Shaping a nanobody against a PilZ domain-containing protein

The site on this alphaproteobacterial PilZ domain-containing protein poses a mixed chemical problem. Its strands offer backbone groups that need hydrogen-bond partners, while a helix and nearby loops present hydrophobic side chains among charged and polar ones. A binder has to displace water from both kinds of surface and give each something in return.

The target sequence: MGMFDFLKVDVVEKVKVPKYTAHLNIDGKELTVADLGVNSVTVAGAKLKVGQSVSFDLALKDPKQSLKLKGAGTVAAVDKKKGTRINFTSLPEDSKKAVALFLARLAITR

The starting nanobody: QLQLVESGGGLVQPGGSLRLSCEASGSISSFDFMAWYRQAPGKQRELVAWIAKFGVTNYADSVKGRFTISRDNAKNTVYLQMNSLRPEDTAIYYCAAFKFGFRLAVWHWGKGTPVTVSS

Predicted complex (target, then binder):
């Protein structure tokens, strides 16, 4: 397989994301964030059930930016190894944009 | 294996319009962002626009008001409507999809479609 086949068909690039911290608080308990996307967060050690609604505080920080917001979500999956995935169901539009911009600044725009 | 195939590029006069399409071989709803980048000869690749999976968009200042990014999840397709084209918009335009992990972002790039704006 030639290099052009790799570059032309499915160029996959893995980019190290600058280090940042993420904290999710549900009912006064701070949970370890295992993964974060624009519409979801995955946490470890939660005692939550699929379909459960939660209210949360989310704090994101790196050396150049910080973001704190409140929202609600629904538990979409629970897995002992992968953690608990919560899909956002209620974020103000400004908060949705702020999360997207935070993540974009880390990987898309610098 | 996600593949992205751009189309709709070509030669256009200043002031004209083009609509670029980016068809994905799989579901685009699983990615955090879809984006268009461009690279002109002798220049670095630059972001043109991105769209987040729930619809929030962002544009480079040089294209605001002229370009519109949109997506059709059912067709696994992302579009770039380019209006009021200028010679400085001449570039190869690339579609990209990406998803964040906590330490790693994974990018999928298309092969590009050339756009030439010439008087």
């Amino acid at each position: 397989m030639g290099m052009f086949d790799f570059l032309k068909v499915d160029v996959v690039e893995k980019v190290k994301v600058p280090k940042y911290t993420a904290h999710l608080n549900i009912d006064g308990k701070e949970l370890t964030v295992a993964d974060l996307g624009v519409n979801s967060v995955t946490v470890a050690g939660a005692k939550l059930k699929v379909g459960q609604s939660v209210s949360f505080d989310l704090a994101l920080k790196d050396p150049k930016q910080s973001l704190k917001l409140k929202g609600a979500g629904t538990v979409a999956a629970v897995d002992k190894k992968k953690g608990t995935r919560i899909n956002f169901t209620s974020l103000p539009e400004d908060s949705k944009k702020a999360v997207a911009l935070f993540l974009a600044r880390l990987a898309i725009t610098r | 294996q996600l593949q992205l195939v751009e189309s709709g590029g070509g030669l256009v006069q200043p002031g004209g319009s083009l609509r670029l399409s980016c068809e994905a071989s799989g579901s685009i709803s699983s990615f955090d962002f879809m984006a268009w980048y461009r690279q002109a000869p002798g220049k670095q690749r630059e972001l043109v626009a991105w769209i987040a999976k729930f619809g929030v968009t962002n544009y480079a200042d040089s294209v605001k008001g002229r370009f519109t990014i949109s997506r059709d999840n059912a067709k696994n397709t992302v579009y770039l409507q380019m209006n009021s084209l200028r010679p400085e918009d001449t570039a190869i335009y690339y579609c990209a999809a990406f998803k964040f992990g906590f330490r790693l972002a994974v990018w999928h790039w298309g092969k590009g479609t050339p756009v030439t704006v010439s008087s």

Numbering is sequential along each chain and follows no antibody scheme. All structures and outcomes here are computed predictions, untested by experiment. Each mutant is made from, and compared with, the best design so far.

Problem: What happens when Val56Trp puts a large ring in the binder's CDR2?

Solution: The modelled interaction gets weaker, and valine stays. Val56 rests against target Lys97, whereas tryptophan also reaches Glu93 and Lys96. However, binder Trp50 loses its contact with target Ala100, so the added bulk may disturb how CDR2 sits on the helix.

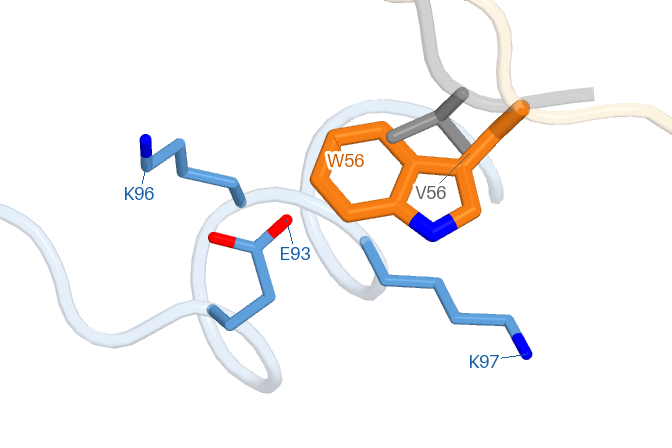
Val56Trp beside target Glu93, Lys96 and Lys97, with the old side chain gray, the new one orange and target residues blue. Each close-up shows one of several predicted models, with close polar atoms joined by dashes; the text goes by what most predictions agree on, which may be fewer bonds.

Problem: How does the binder fare with Phe102Gly and Leu104Ser in CDR3?

Solution: It ranks about the same, and neither is kept. Position 102 trades packing against target Ala34 for a backbone hydrogen bond to Asp35, and position 104 shifts from target Lys16 to Lys14. These two large hydrophobic side chains appear dispensable.

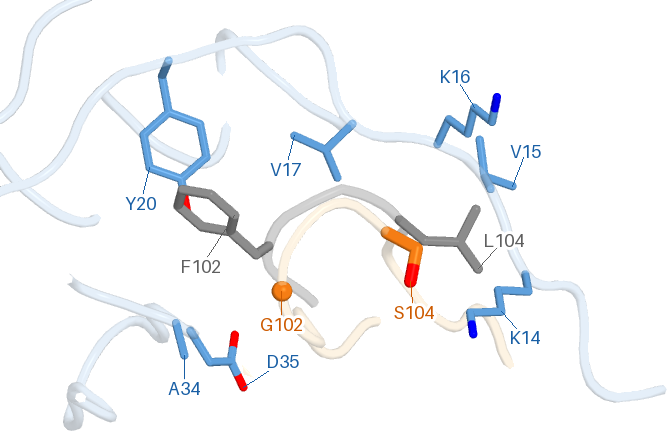
Phe102Gly and Leu104Ser near target Lys14, Lys16, Ala34 and Asp35.

Problem: What does Asp32Ala do in the binder's CDR1?

Solution: It is predicted to be harmful and is dropped. Asp32 touches target Val38 and hydrogen-bonds to its backbone, but alanine makes no lasting contact. Binder Phe33 also loses target Val38 and Ala100, and binder Trp50 loses Ala100, suggesting that the aspartate helps position both rings.

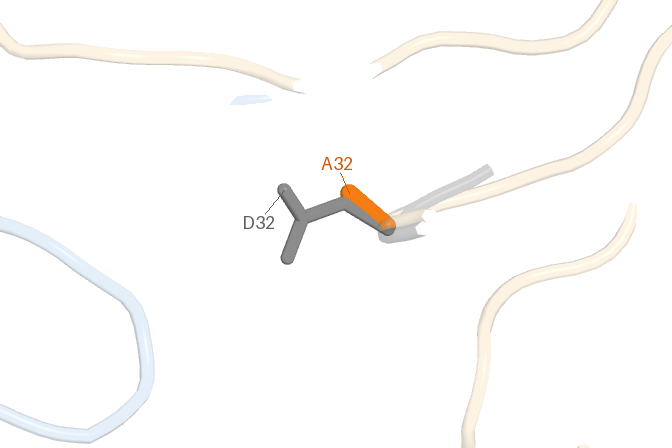
Asp32Ala, with the old binder laid onto the new pose and no target residue near enough to draw.

Problem: What follows from the binder substitutions Phe33Asp in CDR1 and Trp50Met in CDR2?

Solution: The mutant ranks far worse and is set aside. The original rings together cover target Val38, Ala100, Leu101, Ala104 and Ile108. The mutant cannot be placed reliably, so its contacts are unknown. A charge and a flexible chain probably suit this hydrophobic patch poorly, though their effects cannot be separated.

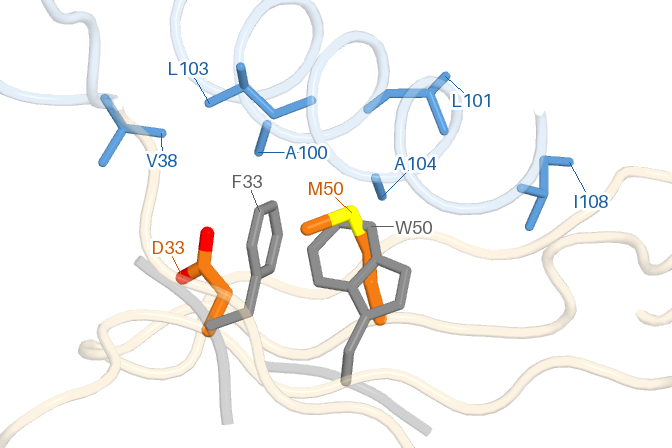
Phe33Asp and Trp50Met with target Val38, Ala100, Leu101, Ala104 and Ile108.

Problem: And if the binder takes Phe33Met together with Phe102Tyr?

Solution: It is a poorer predicted binder, so both phenylalanines stay. Phe33 normally lies on the hydrophobic patch and Phe102 on target Ala34, but the mutant's pose is too uncertain to interpret. Since position 102 tolerates glycine, losing the ring at 33 is the likelier cause.

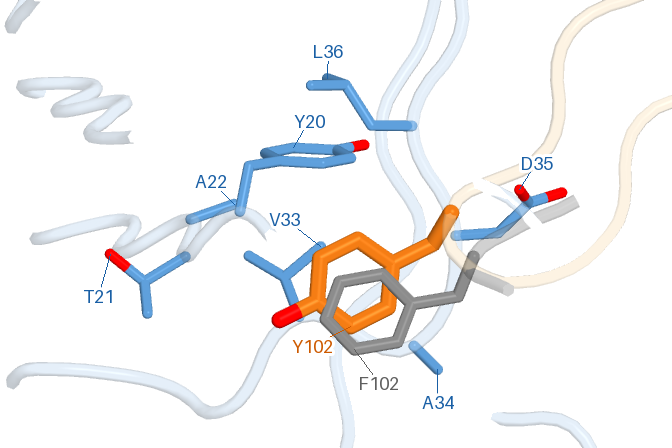
Phe102Tyr near target Tyr20, Ala22, Ala34 and Asp35.

Problem: What is the effect of removing a charge from the binder's CDR3 with Arg103Ser?

Solution: The substitution is predicted to be harmless, but is not carried forward. Serine keeps arginine's backbone-to-backbone hydrogen bond with target Val17. Such strand pairing uses main-chain atoms, which plausibly explains why the side chain can change.

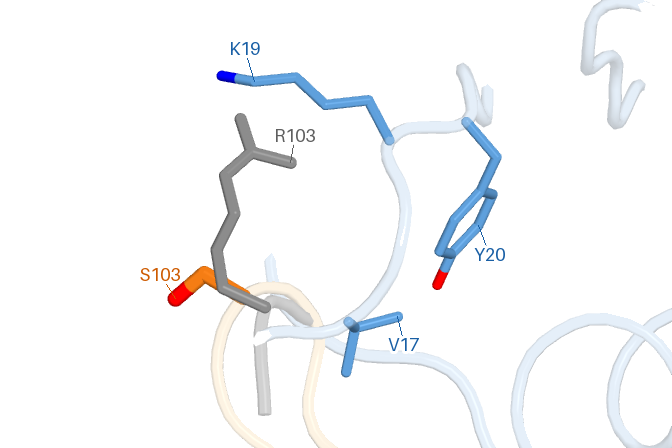
Arg103Ser beside target Val17, Lys19 and Tyr20.

Problem: How do two tyrosines, Phe54Tyr in CDR2 and Trp107Tyr in CDR3, affect the binder?

Solution: The ranking is essentially unchanged, and neither is adopted. Tyr54 gains a hydrogen bond to target Asn39 but gives up Val38 and Lys96. Binder Tyr107 keeps the backbone bond to target Glu13 and the contact with Val15, while exchanging packing on Glu13 and Ile108 for a hydrogen bond to the target's Ala107 backbone. Polar gains may offset packing losses.

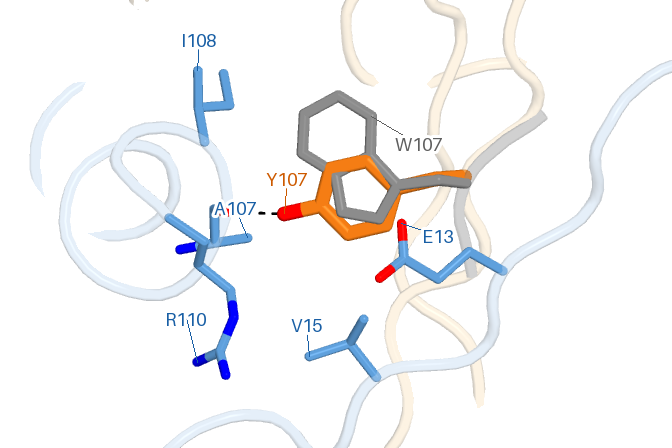
Trp107Tyr among target Glu13, Val15, Ala107 and Ile108.

Problem: What happens with Phe98Arg and Ala105Gly in the binder's CDR3?

Solution: The mutant ranks about the same, though in a different pose, and neither substitution is kept. Phe98 touches target Ile108, whereas arginine forms a salt bridge with target Asp35, hydrogen-bonds to the Leu36 backbone and rests against Leu103. Binder Gly105 loses alanine's backbone bond to target Val15 and only just reaches Leu106. The new polar contacts may make up for the lost strand pairing, but the shifted pose obscures each substitution's part.

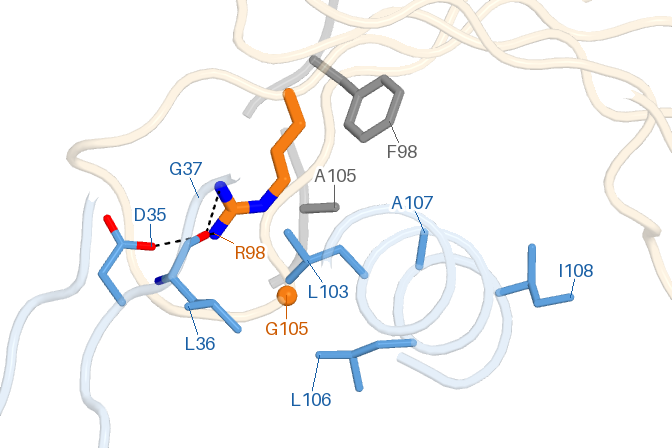
Phe98Arg and Ala105Gly near target Asp35, Leu36, Leu103, Leu106 and Ile108.

Problem: What comes of pairing Lys53Ser in the binder's CDR2 with Trp107Phe?

Solution: The modelled interaction gets stronger, making this the best design so far. Lys53 only grazes target Val38, whereas serine hydrogen-bonds to Asn39. Binder Phe107 keeps the backbone bond to target Glu13 and the packing on Val15, and binder Phe33 gains target Leu103. A short hydroxyl side chain may suit the Asn39 loop, but either substitution could be responsible.

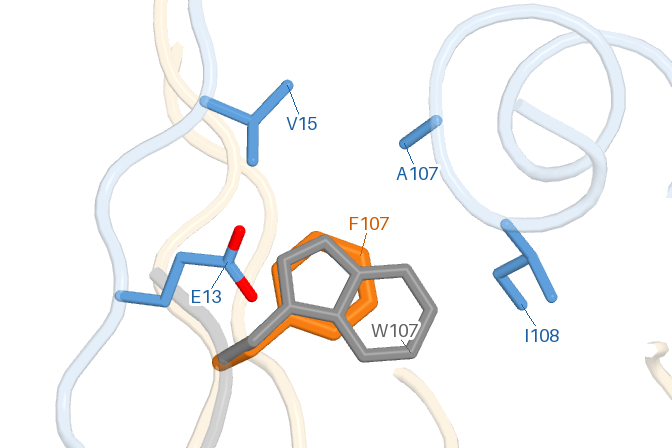
Trp107Phe beside target Glu13, Val15, Ala107 and Ile108.

Problem: What does Phe54Thr do in the binder's CDR2?

Solution: The mutant ranks better, and threonine is carried forward. Phe54 leans on target Val38, Asn39 and Lys96, while threonine merely brushes the first two. Binder Val56 gains target Lys96 and Ala100, and binder Phe107 gains packing on target Glu13, although binder Gln3 and Phe102 lose target Asp10 and Tyr20, respectively. The smaller residue may let CDR2 settle against the helix.

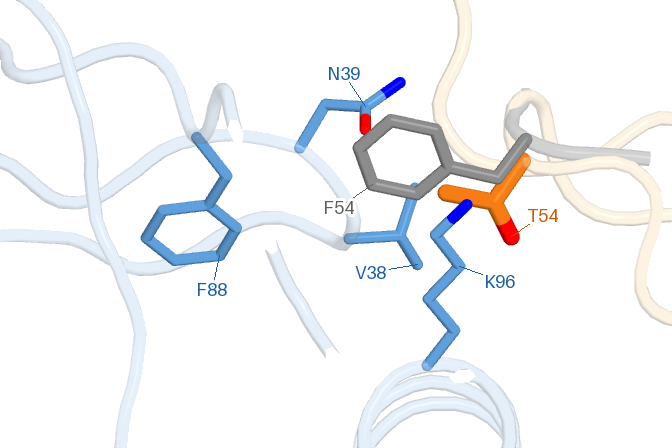
Phe54Thr near target Val38, Asn39, Phe88 and Lys96.

Problem: How does the binder respond to Ala52Leu in the same loop?

Solution: The modelled interaction gets much weaker, so alanine stays. Ala52 scarcely reaches target Val38 and Ala100, and leucine packs against both. Yet binder Asp32 loses its hydrogen bond to Val38, while binder Phe33 and Val56 lose target Leu103 and Lys96, respectively. Leucine seems to act as a wedge.

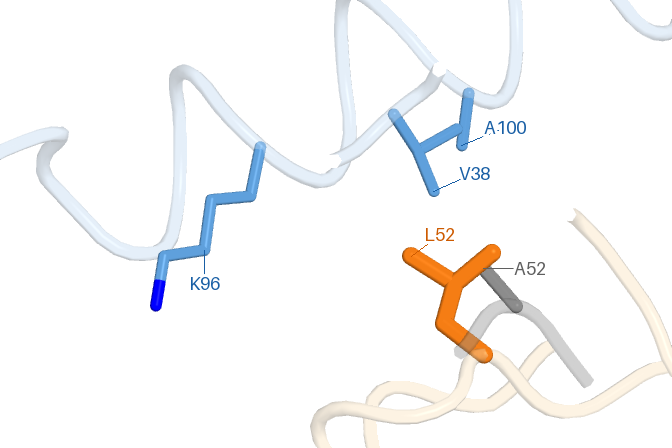
Ala52Leu facing target Val38, Lys96 and Ala100.

Problem: What if two binder rings become aliphatic, through Phe33Leu and Phe102Val?

Solution: The pair is predicted to be harmful and is discarded. Phe33 spans target Val38, Ala100, Leu103, Ala104 and Ile108, but leucine only skims Ala104. Binder Val102 touches target Asp35 without the former backbone bond or Ala34 contact, and binder Phe100 loses target Val17. The broad ring at 33 again looks important, though it is not changed alone.

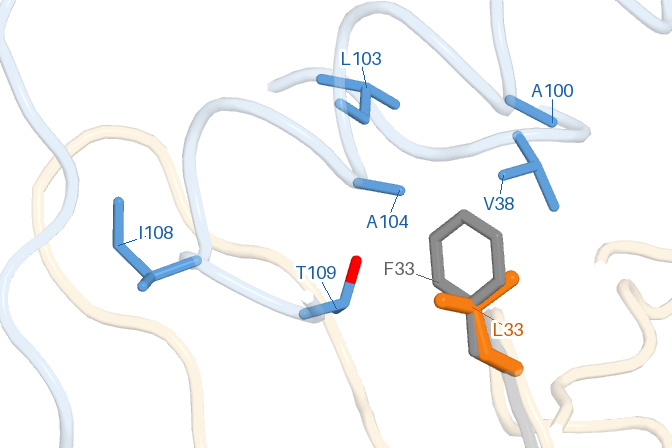
Phe33Leu over target Val38, Ala100, Leu103, Ala104 and Ile108.

Problem: Where do Trp50Phe in CDR2 and Arg103Asp in CDR3 leave the binder?

Solution: It ranks far worse, and neither is retained. Phe50 still meets target Leu101 and Ala104 but loses Ala100 and Ile108. Binder Asp103 preserves the backbone bond to target Val17, while binder Leu104 slips from target Lys16 to Lys14. Reduced coverage by the smaller ring is a likely cause, although the charge reversal may contribute.

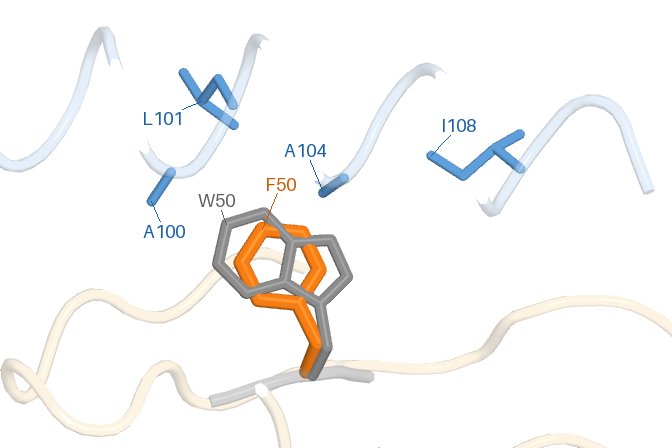
Trp50Phe against target Ala100, Leu101, Ala104 and Ile108.

Problem: What results from Phe98Ile and Phe107Leu, both in the binder's CDR3?

Solution: This is a better predicted binder and becomes the best design so far. Ile98 touches target Ile108, as phenylalanine does. Binder Leu107 keeps the backbone bond to target Glu13 and the Val15 contact, but sheds packing on Glu13 and Ile108. The contacts do not explain the gain, which belongs to the pair.

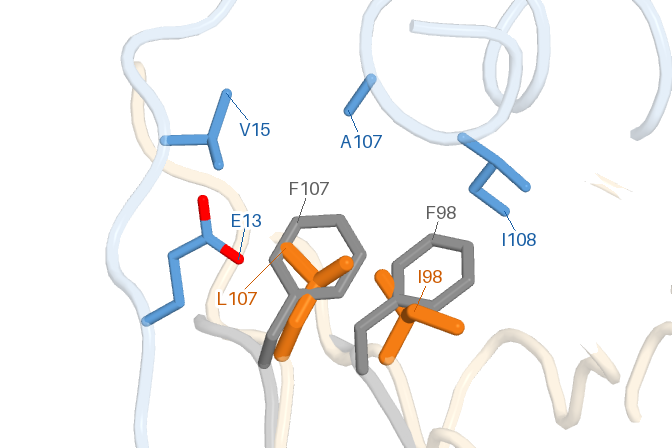
Phe98Ile and Phe107Leu with target Glu13, Val15, Ala107 and Ile108.

Problem: How do the binder substitutions Val56Leu in CDR2 and Gly101Lys in CDR3 fare?

Solution: The modelled interaction holds about level, and neither is kept. Lys101 forms a salt bridge with target Asp35, which glycine hardly reaches. Binder Leu56 keeps target Lys97 but trades Lys96 and Ala100 for Leu101, and binder Trp50 also loses Ala100. The effects may cancel, or each may be small.

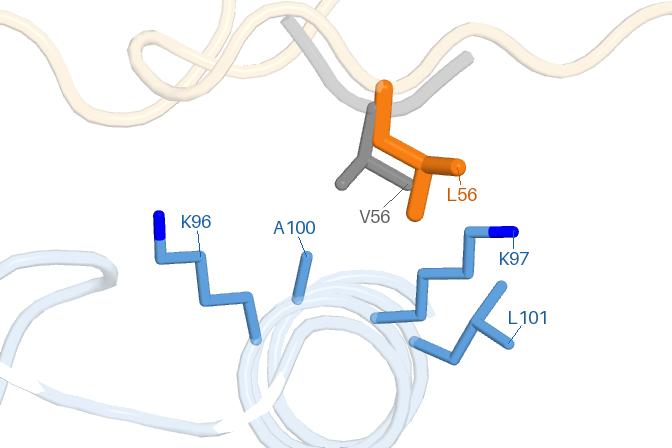
Val56Leu beside target Lys96, Lys97, Ala100 and Leu101.

Problem: What do Phe100Ser and Phe102Tyr do in the binder's CDR3?

Solution: The mutant ranks about the same and is not adopted. Phe100 lies against target Val17, Leu103 and Ala107, whereas serine makes only glancing contacts. Binder Tyr102 packs against target Tyr20, Ala22 and Ala34, hydrogen-bonds to the backbones of the first two, and bonds through its own backbone to Asp35. These additions may compensate for the lost ring.

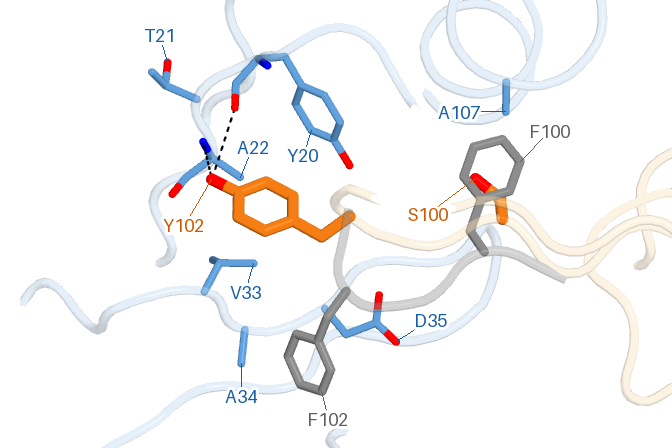
Phe100Ser and Phe102Tyr near target Tyr20, Ala22, Ala34, Asp35 and Ala107, with the old binder laid onto the new pose.

The best design overall carries Lys53Ser, Phe54Thr, Phe98Ile and Trp107Leu. It ranks far better than the start, and its interface is predicted with confidence.

Its sequence: QLQLVESGGGLVQPGGSLRLSCEASGSISSFDFMAWYRQAPGKQRELVAWIASTGVTNYADSVKGRFTISRDNAKNTVYLQMNSLRPEDTAIYYCAAIKFGFRLAVLHWGKGTPVTVSS

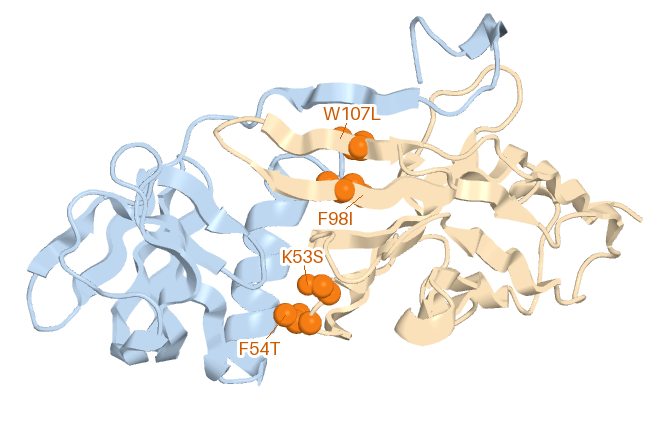
The whole final complex, with the target pale blue, the binder pale orange and the side chains that differ from the start as orange spheres.

The predictions favor broad aromatics at binder Phe33 and Trp50 to cover the target's hydrophobic helix face and Ile108, with binder Asp32 holding the backbone of target Val38. Nearby, they favor compact binder residues: Ala52, Ser53 with its bond to target Asn39, Thr54 and Val56. Binder positions 103, 105, 107 and 109 pair through their backbones with the target stretch from Val11 to Val17. CDR3 accepts considerable side-chain variety, with aliphatic residues at 98 and 107 favored as a pair. The changes to avoid, on these predictions, are shrinking the binder's rings at 33 and 50, removing Asp32, and forcing leucine into position 52 or tryptophan into 56, where new contacts come at the expense of neighboring ones.